# A Minibinder for Phosphoenolpyruvate Guanylyltransferase

Target, phosphoenolpyruvate guanylyltransferase from Micrococcales: MTPVVAVVPLRDGVSGKSRLAAHLTPAQRRGLVTELARHVLGTLAAYPFDEIVVVTADPLFAAEVLGDVLPPVTVLAEPPGRPGLNAALDAARASVREATWGARLLVAHADLPLLTVDDVEALLRAEADVVVATDRHGTGTNLLRLHADDEYAFRFGAGSRAAHEAEAARQGLRAVVVDRPGTAADLDTLDDWADLPAPTREHLAG

Starting binder, 78 residues: NDEERLREAMELVEKLKEKFEERMERAFDRGDSEMMREIYKKFMNILEVLLDDMGLEEEAEEVYEYLEEVYDEYMSRL

In silico complex, binder last:
């Protein structure tokens, strides 16, 4: 059976998109980011991944988040001197290649309050070499499925959906784009917050 | 500041040790030796990463020995 490994970059809220966070105290922001990460990790843990890897520049924050979620999560510190999300994902992929031959990766952001196990299953069952789960605007990437051993450059950032499709084409890989409510709904702005179901907002607020 | 961050880290280390014992006990009560092994590996992993980040080598050795002793005791009782 082909191993399946989830990879979650877990960054603190200090350097993240801050449009929602500008309306929160530092403690409220840390609590919100923590609960979002716990939701995504708990959802992933409900699927039988061979491994869930959290890659982080802030091990103290990661340990705080993960205290209630372990196992099955493995933590990897970001290498010093190579900042940025794509470099962190390169390091995580290298670790997976060393540990698990022939693995498929599912990269997931930690800010997906509506992610479900059904969403995860749909991404893993999609018939393609690369699966791009885009955001609510159709321009970003909230989750990305690929084979760990493919020569595929991570292109997270502005316009990442198109960049990830172009990278697949460059490598001769077939890509598909997925747009599901639970994969598209990241939380970055006040409008995103307002669009959440009220029970979800109440849970995340604490 | 460094003193506040260190205090936070040590408090978290103690919470993780408590969580480790709780999860180990639950797995032991179910006779689930595979889960016991996973719990040990995963808690050791997060503690190693945290303590290395904080530069706490002497404290780290004590924590690692503690986890190993608890793990070995539970495994010996299976």
């Amino acid at each position: 059976m082909t191993p399946v490994v989830a990879v979650v970059p877990l960054r603190d809220g200090v350097s993240g998109k801050s449009r929602l966070a500008a309306h929160l105290t530092p403690a409220q922001r840390r609590g919100l980011v923590t609960e979002l990460a716990r939701h995504v990790l708990g959802t992933l843990a409900a699927y039988p991944f061979d491994e869930i890897v959290v890659v982080t520049a802030d091990p103290l924050f990661a340990a705080e988040v993960l205290g209630d979620v372990l196992p099955p999560v493995t933590v990897l510190a970001e290498p010093p001197g190579r900042p940025g999300l794509n470099a962190a994902l390169d390091a995580a992929r290298a670790s997976v290649r060393e540990a698990t031959w022939g693995a498929r990766l599912l990269v997931a952001h930690a800010d997906l309050p509506l992610l479900t196990v059904d969403d995860v299953e749909a991404l893993l069952r999609a018939e393609a070499d690369v699966v791009v789960a885009t955001d609510r605007h159709g321009t970003g990437t909230n989750l990305l499925r690929l084979h760990a051993d493919d020569e595929y450059a991570f292109r997270f950032g502005a316009g990442s959906r198109a960049a990830h499709e172009a990278e697949a084409a460059r490598q001769g890989l077939r890509a598909v784009v997925v747009d599901r409510p639970g994969t598209a709904a990241d939380l970055d702005t006040l409008d995103d917050w307002a669009d959440l179901p009220a029970p979800t907002r109440e849970h995340l607020a604490g | 500041n460094d003193e506040e961050r260190l205090r936070e880290a040590m408090e978290l280390v103690e919470k993780l040790k408590e969580k480790f014992e709780e999860r180990m006990e639950r797995a032991f009560d179910r006779g689930d030796s595979e889960m016991m092994r996973e719990i040990y590996k995963k808690f050791m992993n997060i503690l190693e990463v945290l303590l290395d980040d904080m530069g706490l080598e002497e404290e780290a050795e004590e924590v690692y020995e503690y986890l190993e002793e608890v793990y070995d005791e539970y495994m010996s009782r299976l």

The site centred on the target's helical stretch from P59 to G67, the following loop and the strand containing V73, T74 and V75. It offered a largely nonpolar surface bordered by the acidic residues E51, D58, E64 and D68. Helices 1 and 2 of the binder lay across it.

All structures and effects were computed by comparing predicted interfaces, and none was measured. Each step made one mutation in the parent, the best design up to that point.

## Helix 1 and the acidic border

Step 1 changed A to I at position 9, and the prediction was that this greatly weakened binding. Both side chains only grazed the target's L60, but in the mutant the binder's R5 lost its salt bridge to target D58 and its contact with L60. The branched isoleucine probably displaced this arginine, one helical turn away.

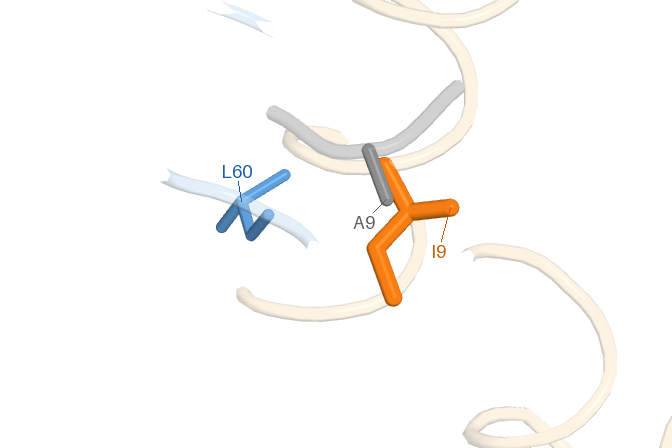
A to I at position 9 beside target L60, with the old side chain gray, the new one orange and the target blue. Throughout, dashed lines are the polar contacts of just the one model drawn; a bond that most other predictions lack is treated as absent in the text.

With K to A at position 19 in step 2, the modelled binder ended up much like the parent, which was retained. The mutation removed a salt bridge to target D68. Ion pairs at the edge of an interface often contribute little, because water competes for both charges.

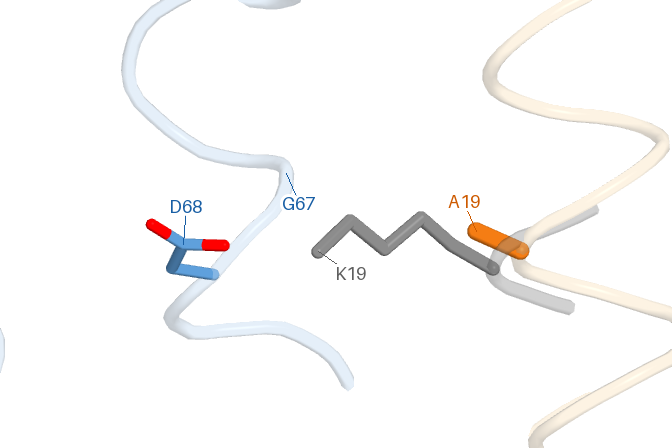
K to A at position 19, with target G67 and D68.

For step 3, R to F at position 5, the model indicated impaired binding. Phenylalanine still rested against target L60 but could not pair with D58. An added contact between binder L50 and target P59 did not compensate, suggesting that the arginine's charge mattered.

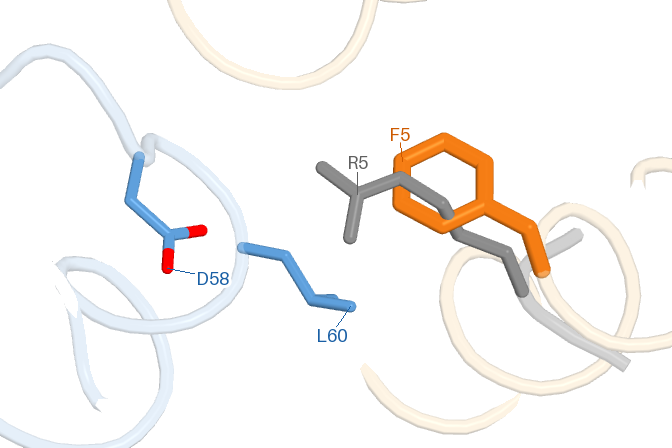
R to F at position 5, with target D58 and L60.

## The strand and its adjoining loop

Step 4 changed N to Y at position 45 of helix 2, which was expected to weaken binding severely. Asparagine had lain against target T74 and V75 and hydrogen-bonded to the V75 backbone. The mutant could not be placed reliably, perhaps because a large ring could neither fit there nor reproduce that bond.

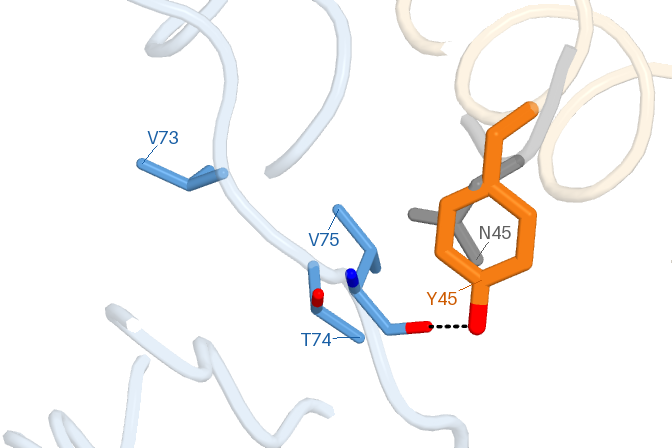
N to Y at position 45, with target V73, T74 and V75.

Swapping V to K at position 49 in step 5 produced a far weaker predicted binder. This helix 2 valine had sat between target P59 and V75, and with lysine the binding arrangement became uncertain. Burying a long, charged side chain between nonpolar residues was probably too costly.

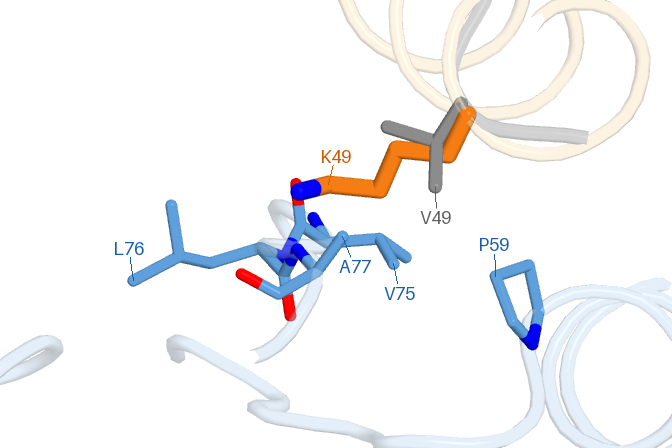
V to K at position 49, overlaid on the parent's pose, with target P59, V75, L76 and A77.

The model's result for step 6, R to E at position 23 of helix 1, was essentially unaltered binding. Arginine had brushed target L70 and P71. Glutamate settled against L70, while binder R5 lost contact with target L60. Neither charge had a salt bridge to the target, which may explain the tolerance. The parent stayed.

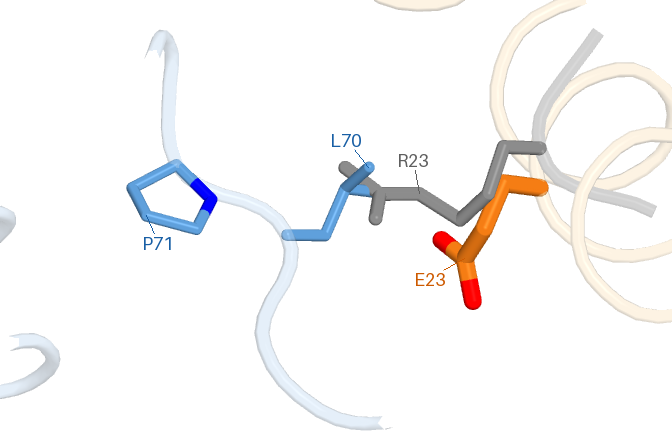
R to E at position 23, with target L70 and P71.

## Around target D58, P59 and L60

Step 7 changed R to E at position 5, and binding was predicted to weaken. The salt bridge to target D58 vanished and contact with L60 became marginal, although binder E38 gained a contact with target P71. Together with the phenylalanine result, this pointed to a need for positive charge opposite D58.

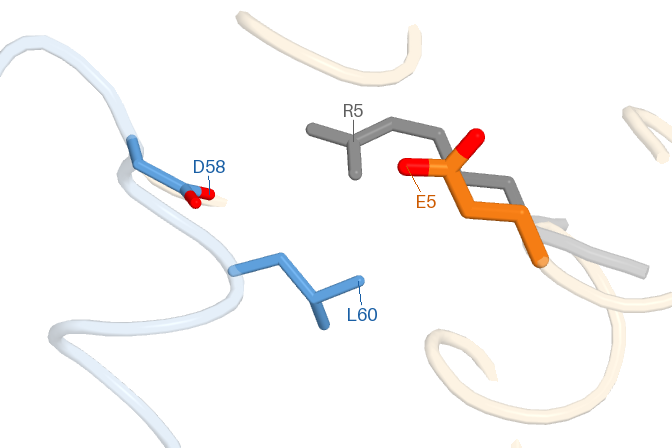
R to E at position 5, with target D58 and L60.

With D to N at position 53 in step 8, the design emerged as a weaker binder in the model. Both residues touched target P59 from helix 2. Binder R5 lost contact with target L60, but that had happened without penalty in step 6, so the contacts did not readily explain the decline.

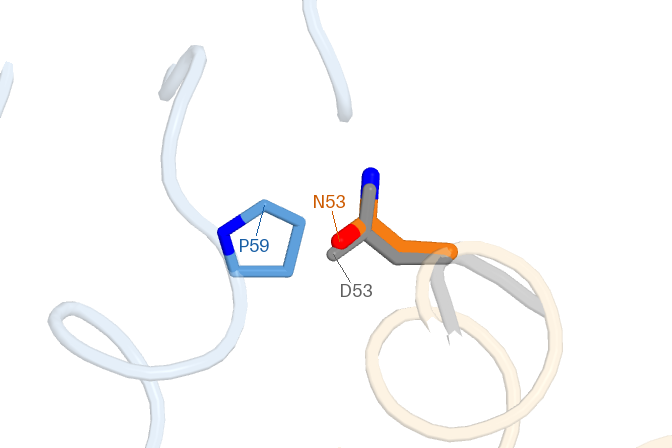
D to N at position 53, with target P59.

For step 9, A to Q at position 9, the model gave sharply impaired binding. Glutamine made fuller contact with target L60 than alanine had, but binder R5 again lost both D58 and L60. Since polar and nonpolar replacements had the same effect, size was the likely cause.

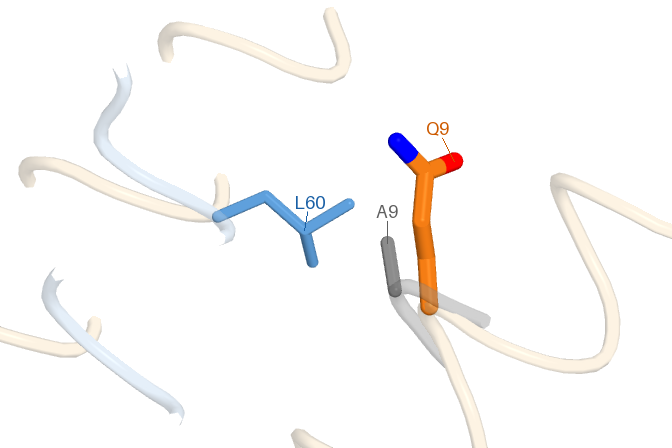
A to Q at position 9, with target L60.

Step 10 changed L to F at position 50 of helix 2, and the expected effect was much weaker binding. Leucine had touched target L60, whereas the ring also reached P59 and A63. However, binder R5 lost target D58 and L60, and binder N45 no longer nestled against target V75. The added bulk apparently gained its contacts at the expense of more useful ones.

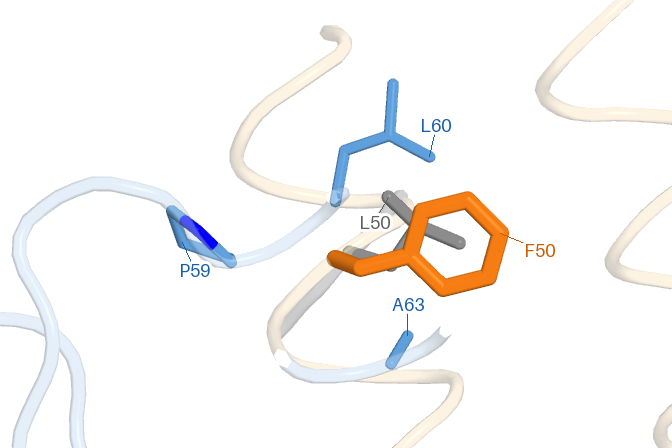
L to F at position 50, with target P59, L60 and A63.

## Helices 2 and 3

Exchanging I to Y at position 39 in step 11 left predicted binding level with the parent's. Isoleucine had met target P71 from helix 2, while tyrosine only skimmed L70. The proline contact therefore seemed dispensable, and the mutation was not kept.

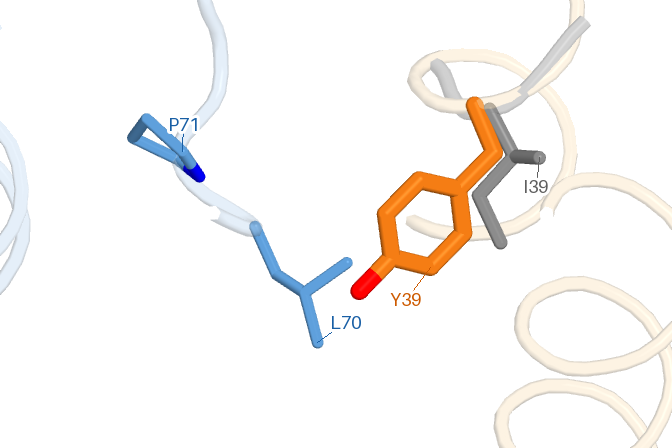
I to Y at position 39, with target L70 and P71.

The model reported little change in binding for step 12, Y to L at position 64. Neither residue made a lasting contact with the target from this position in helix 3, and the parent stood.

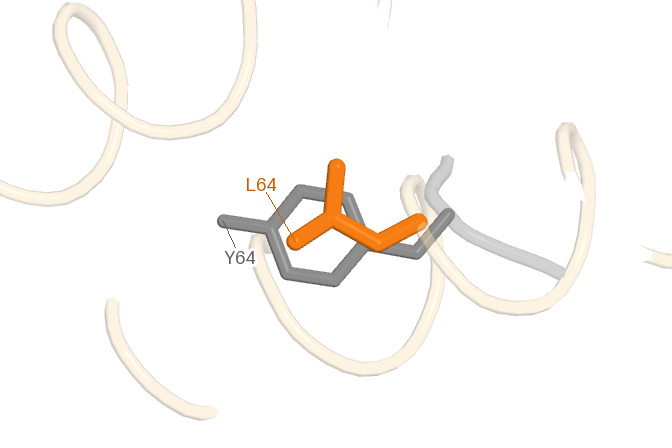
Y to L at position 64, with no target residue near enough to draw.

Step 13 changed I to T at position 46 of helix 2, and the prediction was that binding stayed about the same. Isoleucine had contacted target A63, L66 and V75, whereas threonine kept only A63. The contacts did not explain why so central a loss was tolerated. Isoleucine was retained.

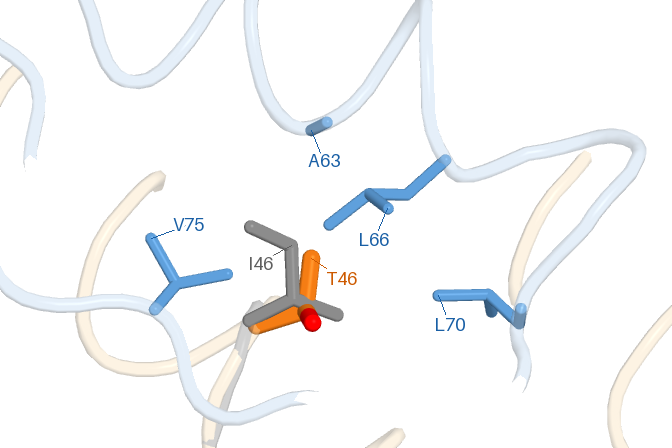
I to T at position 46, with target A63, L66, L70 and V75.

## The target helix and the loop beyond it

With L to N at position 12 in step 14, the binder came out far weaker in the calculation. Leucine had reached from helix 1 to target A63 and E64, and the mutant had no dependable placement. A polar amide was presumably a poor cover for the methyl group of A63 and the hydrocarbon part of E64.

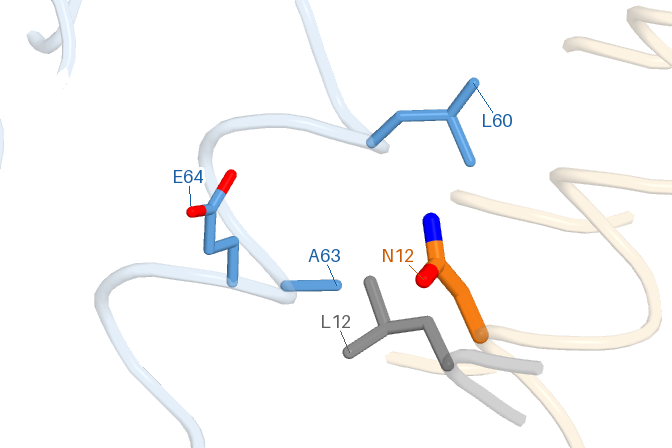
L to N at position 12, with target L60, A63 and E64.

For step 15, E to R at position 8 of helix 1, the model showed improved binding. Glutamate had scarcely reached target L60, but arginine lay against it and formed a salt bridge with target E64. These gains apparently outweighed the nearby positive charge of target R30 and the loss of packing between binder N45 and target V75. This mutant became the parent.

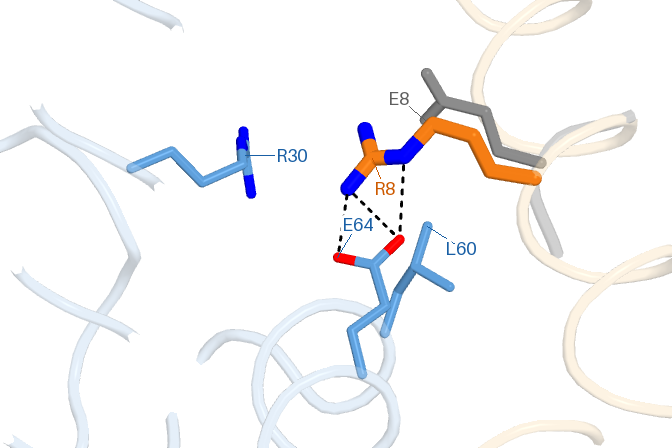
E to R at position 8, with target R30, L60 and E64.

Step 16 changed E to L at position 38 of helix 2, which was expected to leave binding roughly unchanged. Glutamate had made no persistent contact, whereas leucine touched target P71. Binder K42 also switched from packing against target T74 to hydrogen-bonding with it. As in step 11, contact with P71 seemed to matter little, and the mutation was dropped.

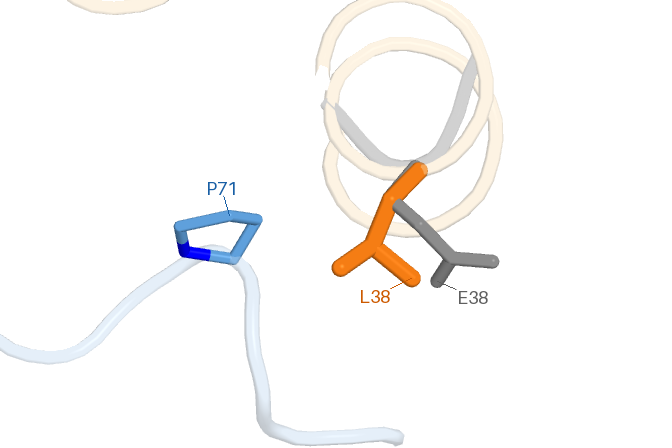
E to L at position 38, with target P71.

Swapping L to V at position 12 in step 17 yielded a stronger predicted binder, which was kept. Valine preserved the contacts with target A63 and E64. Binder K19 lost a contact with target G67, and binder K42 traded packing for a hydrogen bond to target T74. That bond had brought no evident gain in step 16, so a better fit of the shorter, still nonpolar side chain was a plausible explanation, though the contacts did not establish it.

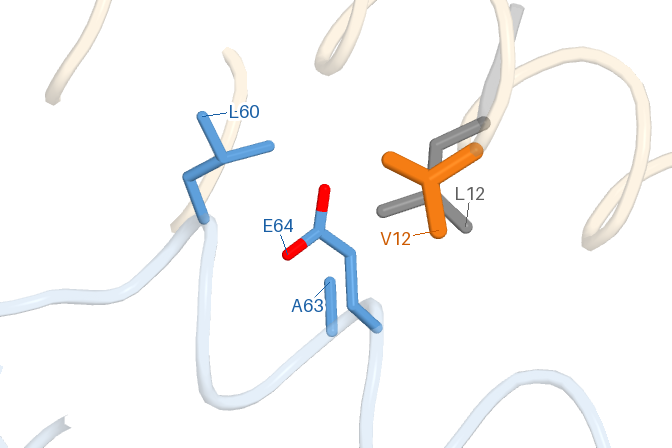
L to V at position 12, with target L60, A63 and E64.

## The interface as a whole

The best design combined E to R at position 8 with L to V at position 12. Its interface was modelled with confidence, and its predicted binding was far better than that of the starting binder.

Final binder: NDEERLRRAMEVVEKLKEKFEERMERAFDRGDSEMMREIYKKFMNILEVLLDDMGLEEEAEEVYEYLEEVYDEYMSRL

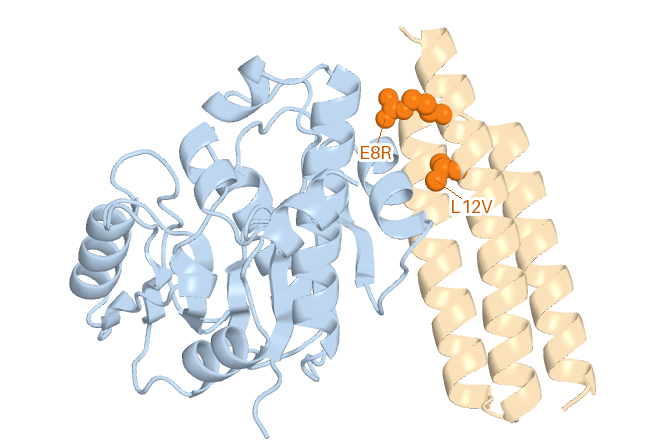
The final complex, with the target pale blue, the binder pale orange and the mutated side chains R8 and V12 as orange spheres.

On helix 1, the predictions favored arginines at positions 5 and 8, which paired with target D58 and E64 respectively while both leaned on L60. Position 9 did best as the small alanine, and position 12 as a compact hydrophobic residue over target A63 and E64.

On helix 2, they favored N45 for its hydrogen bond to the target's V75 backbone, V49 between target P59 and V75, leucine over phenylalanine at position 50, and aspartate over asparagine at position 53. Binder K42 paired with target E51, but its importance went untested. Binder positions 19, 23, 38, 39, 46 and 64 each tolerated the one replacement tried.

The changes to avoid, according to the predictions, were extra bulk at binder positions 9, 45 and 50, polar or charged groups at 12 and 49, and anything that broke the salt bridge from binder R5 to target D58, even when it added contacts elsewhere.